Nanobody mutations against yeast ERV1

Target, the ERV/ALR sulfhydryl oxidase domain of mitochondrial FAD-linked sulfhydryl oxidase ERV1 from Saccharomyces cerevisiae: DPPDVEQLGRSSWTLLHSVAASYPAQPTDQQKGEMKQFLNIFSHIYPCNWCAKDFEKYIRENAPQVESREELGRWMCEAHNKVNKKLRKPKFDCNFWEKRW

Starting nanobody (VHH), numbered sequentially rather than by an antibody scheme: EVQLVESGGGVVQPGRSLRLSCAASGFTISYYFMHWVRQAPGKGLEWIGYINWLGETDYNPSLKSLVTISRDDSTNTLYLQMNSLRAEDTAIYYCAKSYGANIEALLSRKKSYWGKGTLVTVSS

Computed backbone of the complex, before any changes:
């Protein structure tokens, strides 16, 4: 069966955090550009319109921090916390994002 | 090293147009929010507008009809086009880099980098 909205969200965040964790510590200019493009496109094509609005709004208001893995990982964690706040879920301490992912 | 250098200022007659430039080095301007801010003599800082990392612009409503912000990614340069200039547009014009859309944080110089400004004088 297709995943429901909650399952899709959990899997999508797992994917996004895994992507951030695999991002280079010292990315090339091309890698930085590709990451920004990926995040922008992902926000547009994600299959839950009301879910995507929150992430898209966040990305529009908070430029993805693509200068290093540490910066991208922290940015991703903060984005995730922003969405969780609207869903009244617990916040994660983004100082420890790397250990989780 | 992050540097922002504004140019194109000077004395201009009312009713004329002027384009300011901001040459950026040490970072890629299309990855961030780039702003124009001005300060008229004896006044506080006034935010003009930004162009975000997606190339979308937003403007101070009071100035929206008079200004256009653009950038040239190939030269890493930010531009401010000002039209129908008035004496009240006399100011020092700054370009600035930030990570997000929060204008209050920008004007408080939090998590932002600023150029030294270029003077525009609108005078008969």
């Amino acid at each position: 069966d297709p995943p429901d909205v909650e399952q899709l969200g959990r899997s999508s965040w797992t994917l996004l955090h895994s992507v951030a964790a695999s991002y280079p510590a010292q990315p090339t200019d091309q890698q930085k550009g590709e990451m920004k493009q990926f995040l922008n496109i992902f926000s547009h094509i994600y299959p839950c319109n009301w879910c995507a609005k929150d992430f898209e709004k966040y990305i529009r208001e908070n430029a993805p921090q693509v200068e290093s893995r540490e910066e991208l990982g922290r940015w991703m964690c903060e984005a995730h916390n922003k969405v969780n706040k609207k869903l009244r879920k617990p916040k994660f301490d983004c100082n420890f994002w790397e250990k989780r992912w | 090293e992050v540097q922002l250098v504004e140019s194109g200022g000077g004395v201009v007659q009312p009713g004329r147009s002027l384009r300011l430039s901001c040459a950026a080095s040490g970072f890629t301007i299309s990855y961030y929010f780039m702003h124009w801010v001005r300060q008229a003599p004896g006044k506080g800082l006034e935010w003009i507008g930004y162009i975000n990392w997606l190339g979308e612009t937003d403007y101070n409503p009071s100035l929206k009809s008079l200004v256009t912000i653009s950038r040239d990614d190939s030269t890493n340069t930010l531009y401010l086009q000002m039209n129908s200039l008035r004496a009240e547009d006399t100011a020092i014009y700054y370009c600035a880099k930030s990570y997000g859309a929060n204008i209050e944080a920008l004007l408080s110089r939090k998590k932002s980098y600023w150029g030294k400004g270029t003077l525009v004088t609108v005078s008969s």

All structures and outcomes below were computational predictions, and none was checked by experiment.

Variant 1. Y31F in CDR1 and A101S in CDR3 together ranked better than the starting design. Binder Tyr31 had hydrogen-bonded to the backbone of target Asp29 and lain against Lys32, Gly33 and Lys36. Lacking the hydroxyl, Phe31 lost that bond and settled against target Lys32, Lys36 and Val66, while a backbone hydrogen bond to Lys36 passed from binder position 31 to Ser30. Ser101 kept the main-chain bond to target Glu61 but lost alanine's packing there. The new nonpolar contact with Val66 may have helped, though neither mutation was tested alone. Both entered the baseline.

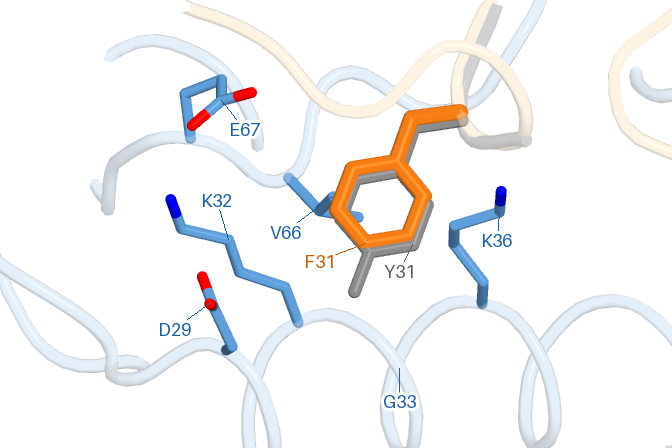
Y31F beside target Asp29, Lys32, Lys36 and Val66, with the old side chain gray, the new one orange and target residues blue. In every panel, a dashed line is a polar contact in that particular model; some don't hold up in repeat predictions, and the text doesn't count them.

Variant 2. With N52E in CDR2, the modelled interaction got weaker. Binder Asn52 had only grazed target Arg60, and Glu52 formed a salt bridge with it. However, binder Glu56 lost its own bridge to that arginine, suggesting that the two carboxylates competed for one partner. An added contact between binder Phe31 and target Glu67 did not compensate, and Asn52 stayed.

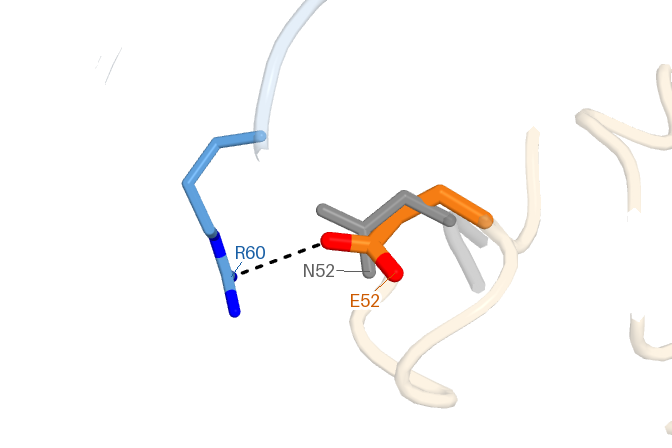
N52E beside target Arg60.

Variant 3. The combination of W53I, L54F and G100K was strongly disfavored by the calculation. Binder Trp53 had spanned target Lys36, Asn40, Ile59, Ala63 and Pro64 and hydrogen-bonded to the Ile59 backbone. Binder Leu54 had rested on target Asn40 and Arg60, while binder Gly100 made only marginal contact. The variant could not be placed reliably, so its contacts were unknown. Losing the broad indole ring was a plausible cause, but added bulk at 54 or 100 could also have mattered. The baseline was kept.

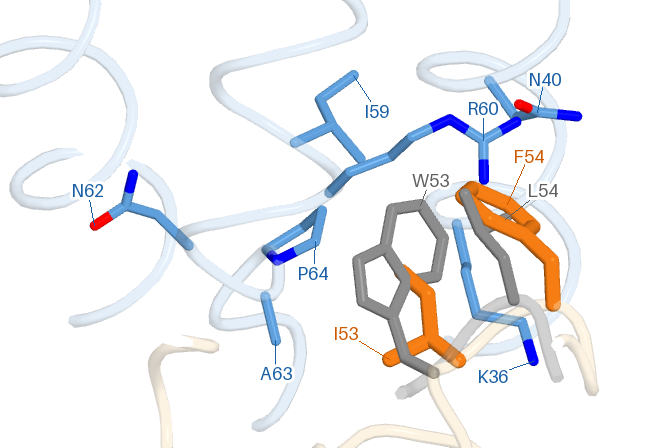
W53I and L54F with target Lys36, Asn40, Ile59, Arg60 and Pro64.

Variant 4. F33N in CDR1 ranked far worse and was discarded. Binder Phe33 had covered target Glu61 and Ala63, and with asparagine no dependable binding geometry emerged. A small polar amide probably could not replace the ring's packing surface.

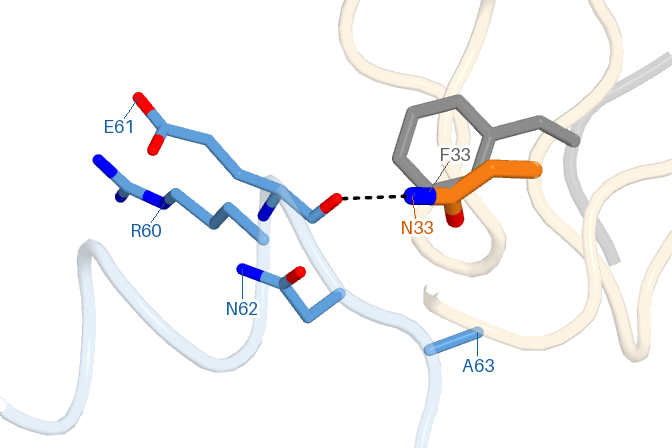
F33N near target Glu61 and Ala63.

Variant 5. Combining F31S, Y99G and K111G left the ranking about level. Binder Ser31 traded the ring's packing for a hydrogen bond to target Lys36. Gly99 lost tyrosine's contact with target Gln65 but kept the main-chain bond to Ala63, and binder position 111 had no persistent contact in either form. Binder Ser30, Tyr32 and Leu54 also lost their respective interactions with target Lys36, Glu67 and Asn40. The contacts did not explain why these losses cost so little. The baseline stood.

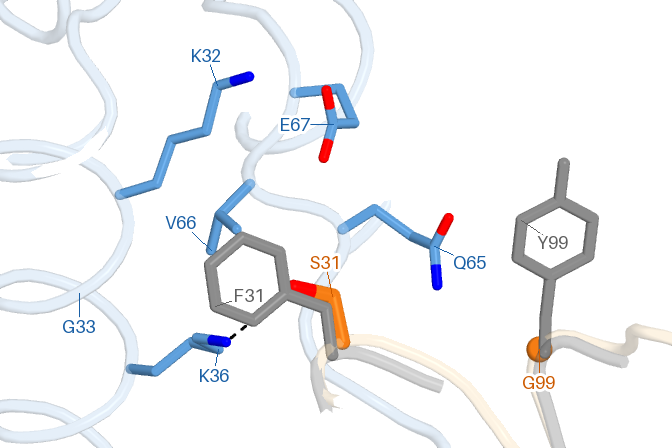
F31S and Y99G with target Lys32, Lys36, Gln65 and Val66.

Variant 6. The pair W53I and Y99F was predicted to bind far more weakly, and no credible complex was obtained. At binder position 99, phenylalanine removed only a hydroxyl from the ring that met target Gln65. Isoleucine at 53 removed both the indole surface and its hydrogen bond donor for target Ile59, making it the likelier cause, though it was not isolated. Neither mutation was retained.

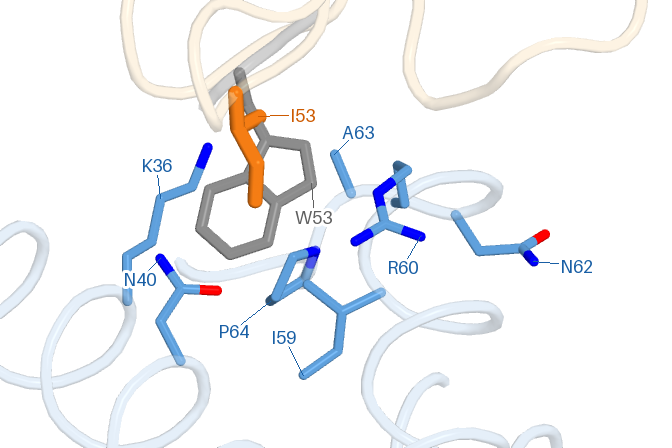
W53I among target Lys36, Asn40, Ile59, Ala63 and Pro64.

Variant 7. F31N made little difference to the modelled interaction. Binder Asn31 gave up contact with target Lys32 and Val66, stayed against Lys36, and hydrogen-bonded to Lys36 and Glu67. Meanwhile, binder Tyr32 lost its bond to Glu67, and binder Leu54 came away from target Asn40. The new polar bonds seemed roughly to offset these losses. Phe31 remained in the baseline.

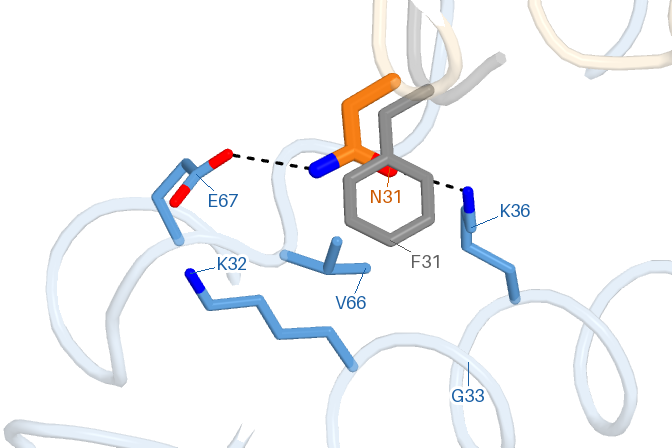
F31N with target Lys32, Lys36, Val66 and Glu67.

Variant 8. F33E was computed to be highly unfavorable and was dropped. The binder ring that had lain over target Glu61 and Ala63 was gone, and the nanobody's placement became uncertain. Repulsion from Glu61 may have contributed, but neutral asparagine had also fared badly, pointing to lost packing as the shared cause.

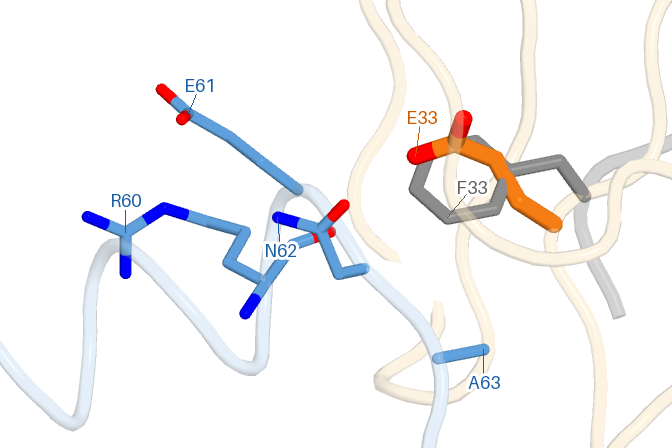
F33E near target Arg60, Glu61 and Ala63.

Variant 9. S30K with F31E made the modelled interaction much weaker. Binder Ser30 had bonded through its backbone to target Lys36, and Phe31 had contacted target Lys32, Lys36 and Val66. No trustworthy arrangement was found for the variant. The new lysine might have been repelled by the target's lysines, or the glutamate might have been costly to bury near Val66. These possibilities were not separated, and the baseline held.

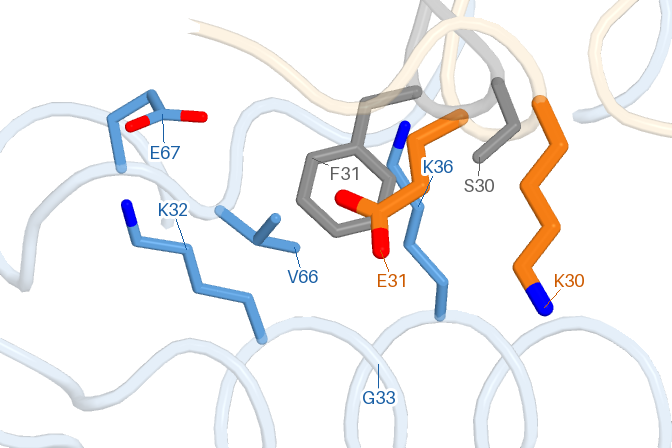
S30K and F31E beside target Lys32, Lys36, Val66 and Glu67.

Variant 10. The calculation heavily disfavored W53Y. Binder Trp53 had reached from target Lys36 and Asn40 across to Ile59, Ala63 and Pro64, whereas tyrosine gave no well-defined complex. This single mutation suggested that aromaticity was insufficient, and that the indole's size, its NH bond to the Ile59 backbone, or both were needed. Trp53 was kept.

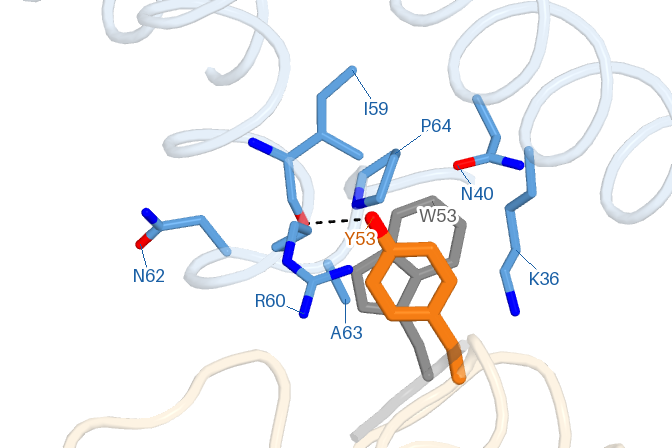
W53Y among target Lys36, Asn40, Ile59, Ala63 and Pro64.

Variant 11. S30D ranked on a par with the baseline. Binder Asp30 preserved the backbone bond to target Lys36 and added a salt bridge to it, while binder Tyr32 gained packing against target Glu67. The cost of desolvating the charges may have cancelled the benefit of pairing them. The mutation was not adopted.

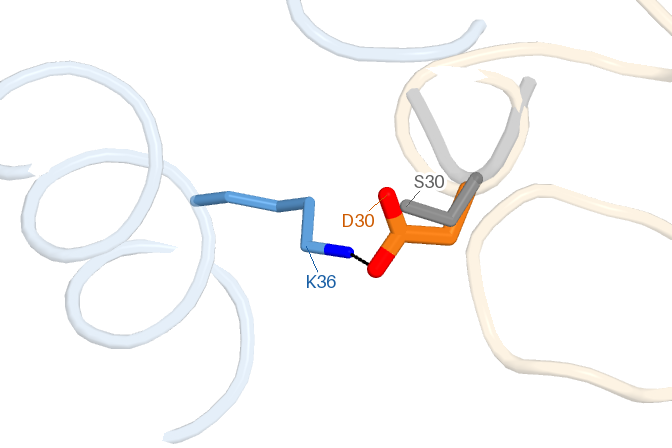
S30D beside target Lys36.

Variant 12. F31T and Y99A together were predicted to bind more weakly. Binder Thr31 still touched target Val66 but no longer Lys32 or Lys36. It hydrogen-bonded to target Glu67, while binder Tyr32 went from bonding with that residue to merely leaning on it. Ala99 kept the main-chain bond to target Ala63 but lost Gln65. Reduced packing was at most a partial explanation, since variant 5 had shed both rings without a clear penalty. The baseline was unchanged.

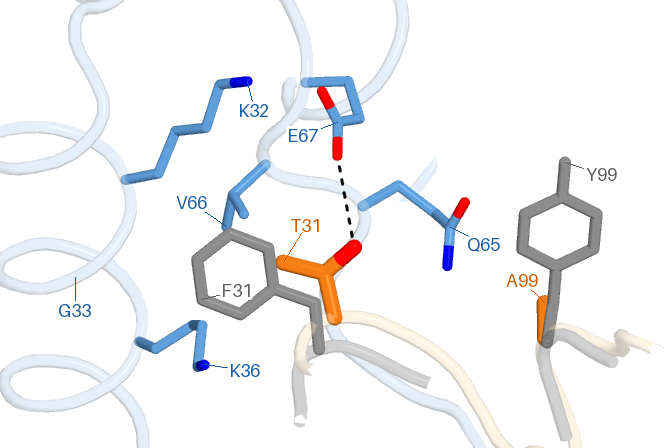
F31T and Y99A with target Lys36, Gln65, Val66 and Glu67.

Variant 13. Y99K in CDR3 was favored by the calculation and joined the baseline. Like tyrosine, binder Lys99 made the main-chain bond to target Ala63 and lay against Gln65. Its long aliphatic stem presumably stood in for the ring, and its charge may have suited a target segment bearing Glu61 and Glu67. No salt bridge appeared, however, so the contacts alone did not account for the gain.

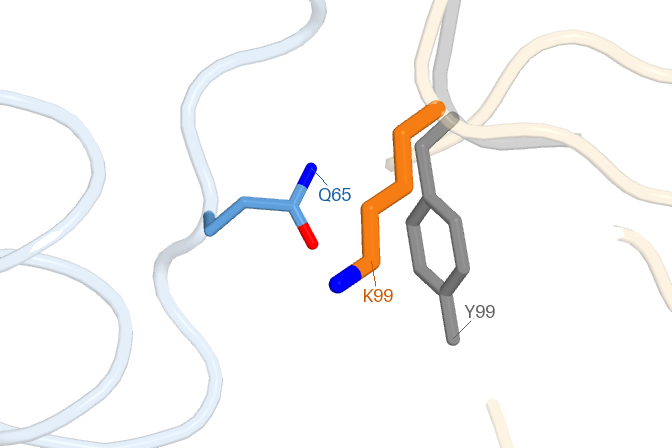
Y99K beside target Gln65.

Variant 14. The set F31S, K99A and A105L ranked worse and was set aside. Binder Ser31 touched and hydrogen-bonded to target Lys36 but lost Lys32 and Val66, and binder Ser30 lost its backbone bond to Lys36. Ala99 retained the bond to target Ala63 without reaching Gln65. Binder position 105 made no lasting contact before or after, while binder Leu54 picked up target Arg60. Removing the beneficial lysine probably contributed, although its share could not be isolated.

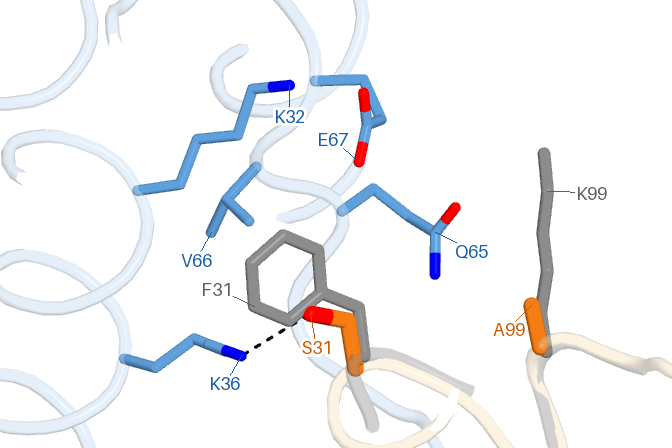
F31S and K99A with target Lys32, Lys36, Gln65 and Val66.

Variant 15. After D58E in CDR2, predicted binding was essentially unchanged. Neither acidic side chain engaged the target consistently, so the extra methylene apparently mattered little. Binder Leu54 again gained contact with target Arg60, and the baseline kept Asp58.

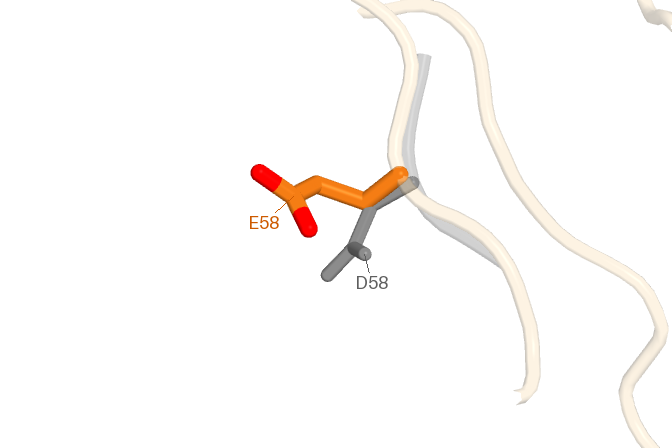
D58E, with no target residue near enough to be drawn.

Variant 16. With N52S, T57I and K111G, the modelled interaction got stronger, and all three entered the baseline. Binder Asn52 had brushed target Arg60, but Ser52 had no stable contact, nor did binder positions 57 and 111 in either form. Binder Leu54 gained packing against Arg60, as it also had in variants 14 and 15 without improvement. A subtle adjustment of CDR2 was possible, but the contacts did not explain the result or single out a mutation.

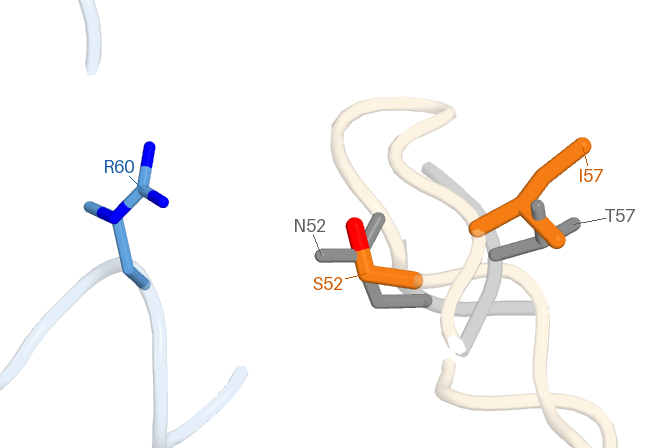
N52S and T57I with target Arg60.

Variant 16 was the best design overall, carrying Y31F, N52S, T57I, Y99K, A101S and K111G. It ranked far better than the start, and its interface was predicted with moderate confidence.

Final sequence: EVQLVESGGGVVQPGRSLRLSCAASGFTISFYFMHWVRQAPGKGLEWIGYISWLGEIDYNPSLKSLVTISRDDSTNTLYLQMNSLRAEDTAIYYCAKSKGSNIEALLSRKGSYWGKGTLVTVSS

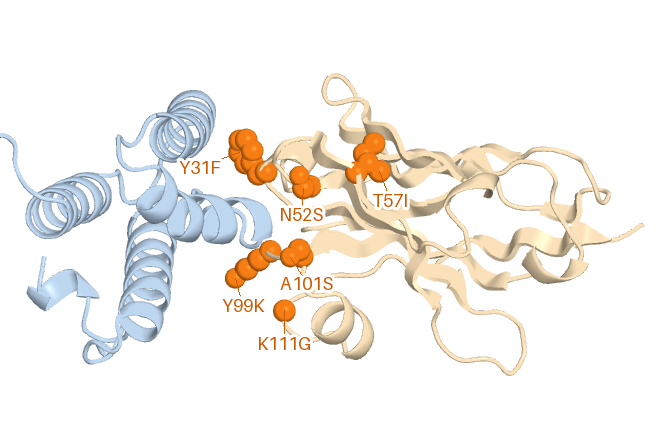
The whole final complex, with the target pale blue, the binder pale orange and side chains that differ from the start as orange spheres.

Against this target, the predictions favored two aromatic binder anchors: Trp53, spanning target Lys36, Ile59, Ala63 and Pro64 and bonding to the Ile59 backbone, and Phe33, covering target Glu61 and Ala63. Every variant that replaced either ranked far worse, even with tyrosine at 53. Around them, the best design paired binder Tyr32 with target Glu67, Leu54 with target Asn40 and Arg60, and Glu56 with target Arg60. Main-chain bonds tied binder positions 99 and 101 to target Ala63 and Glu61.

The calculation preferred lysine to tyrosine at binder position 99, and accepted either phenylalanine's packing or asparagine's hydrogen bonds at 31. It disfavored glutamate at 52, the S30K and F31E pair, and both combinations containing Ala99. Extra salt bridges brought no predicted gain, so the predictions favored preserving the aromatic anchors and adjusting the positions around them over simply adding charge pairs.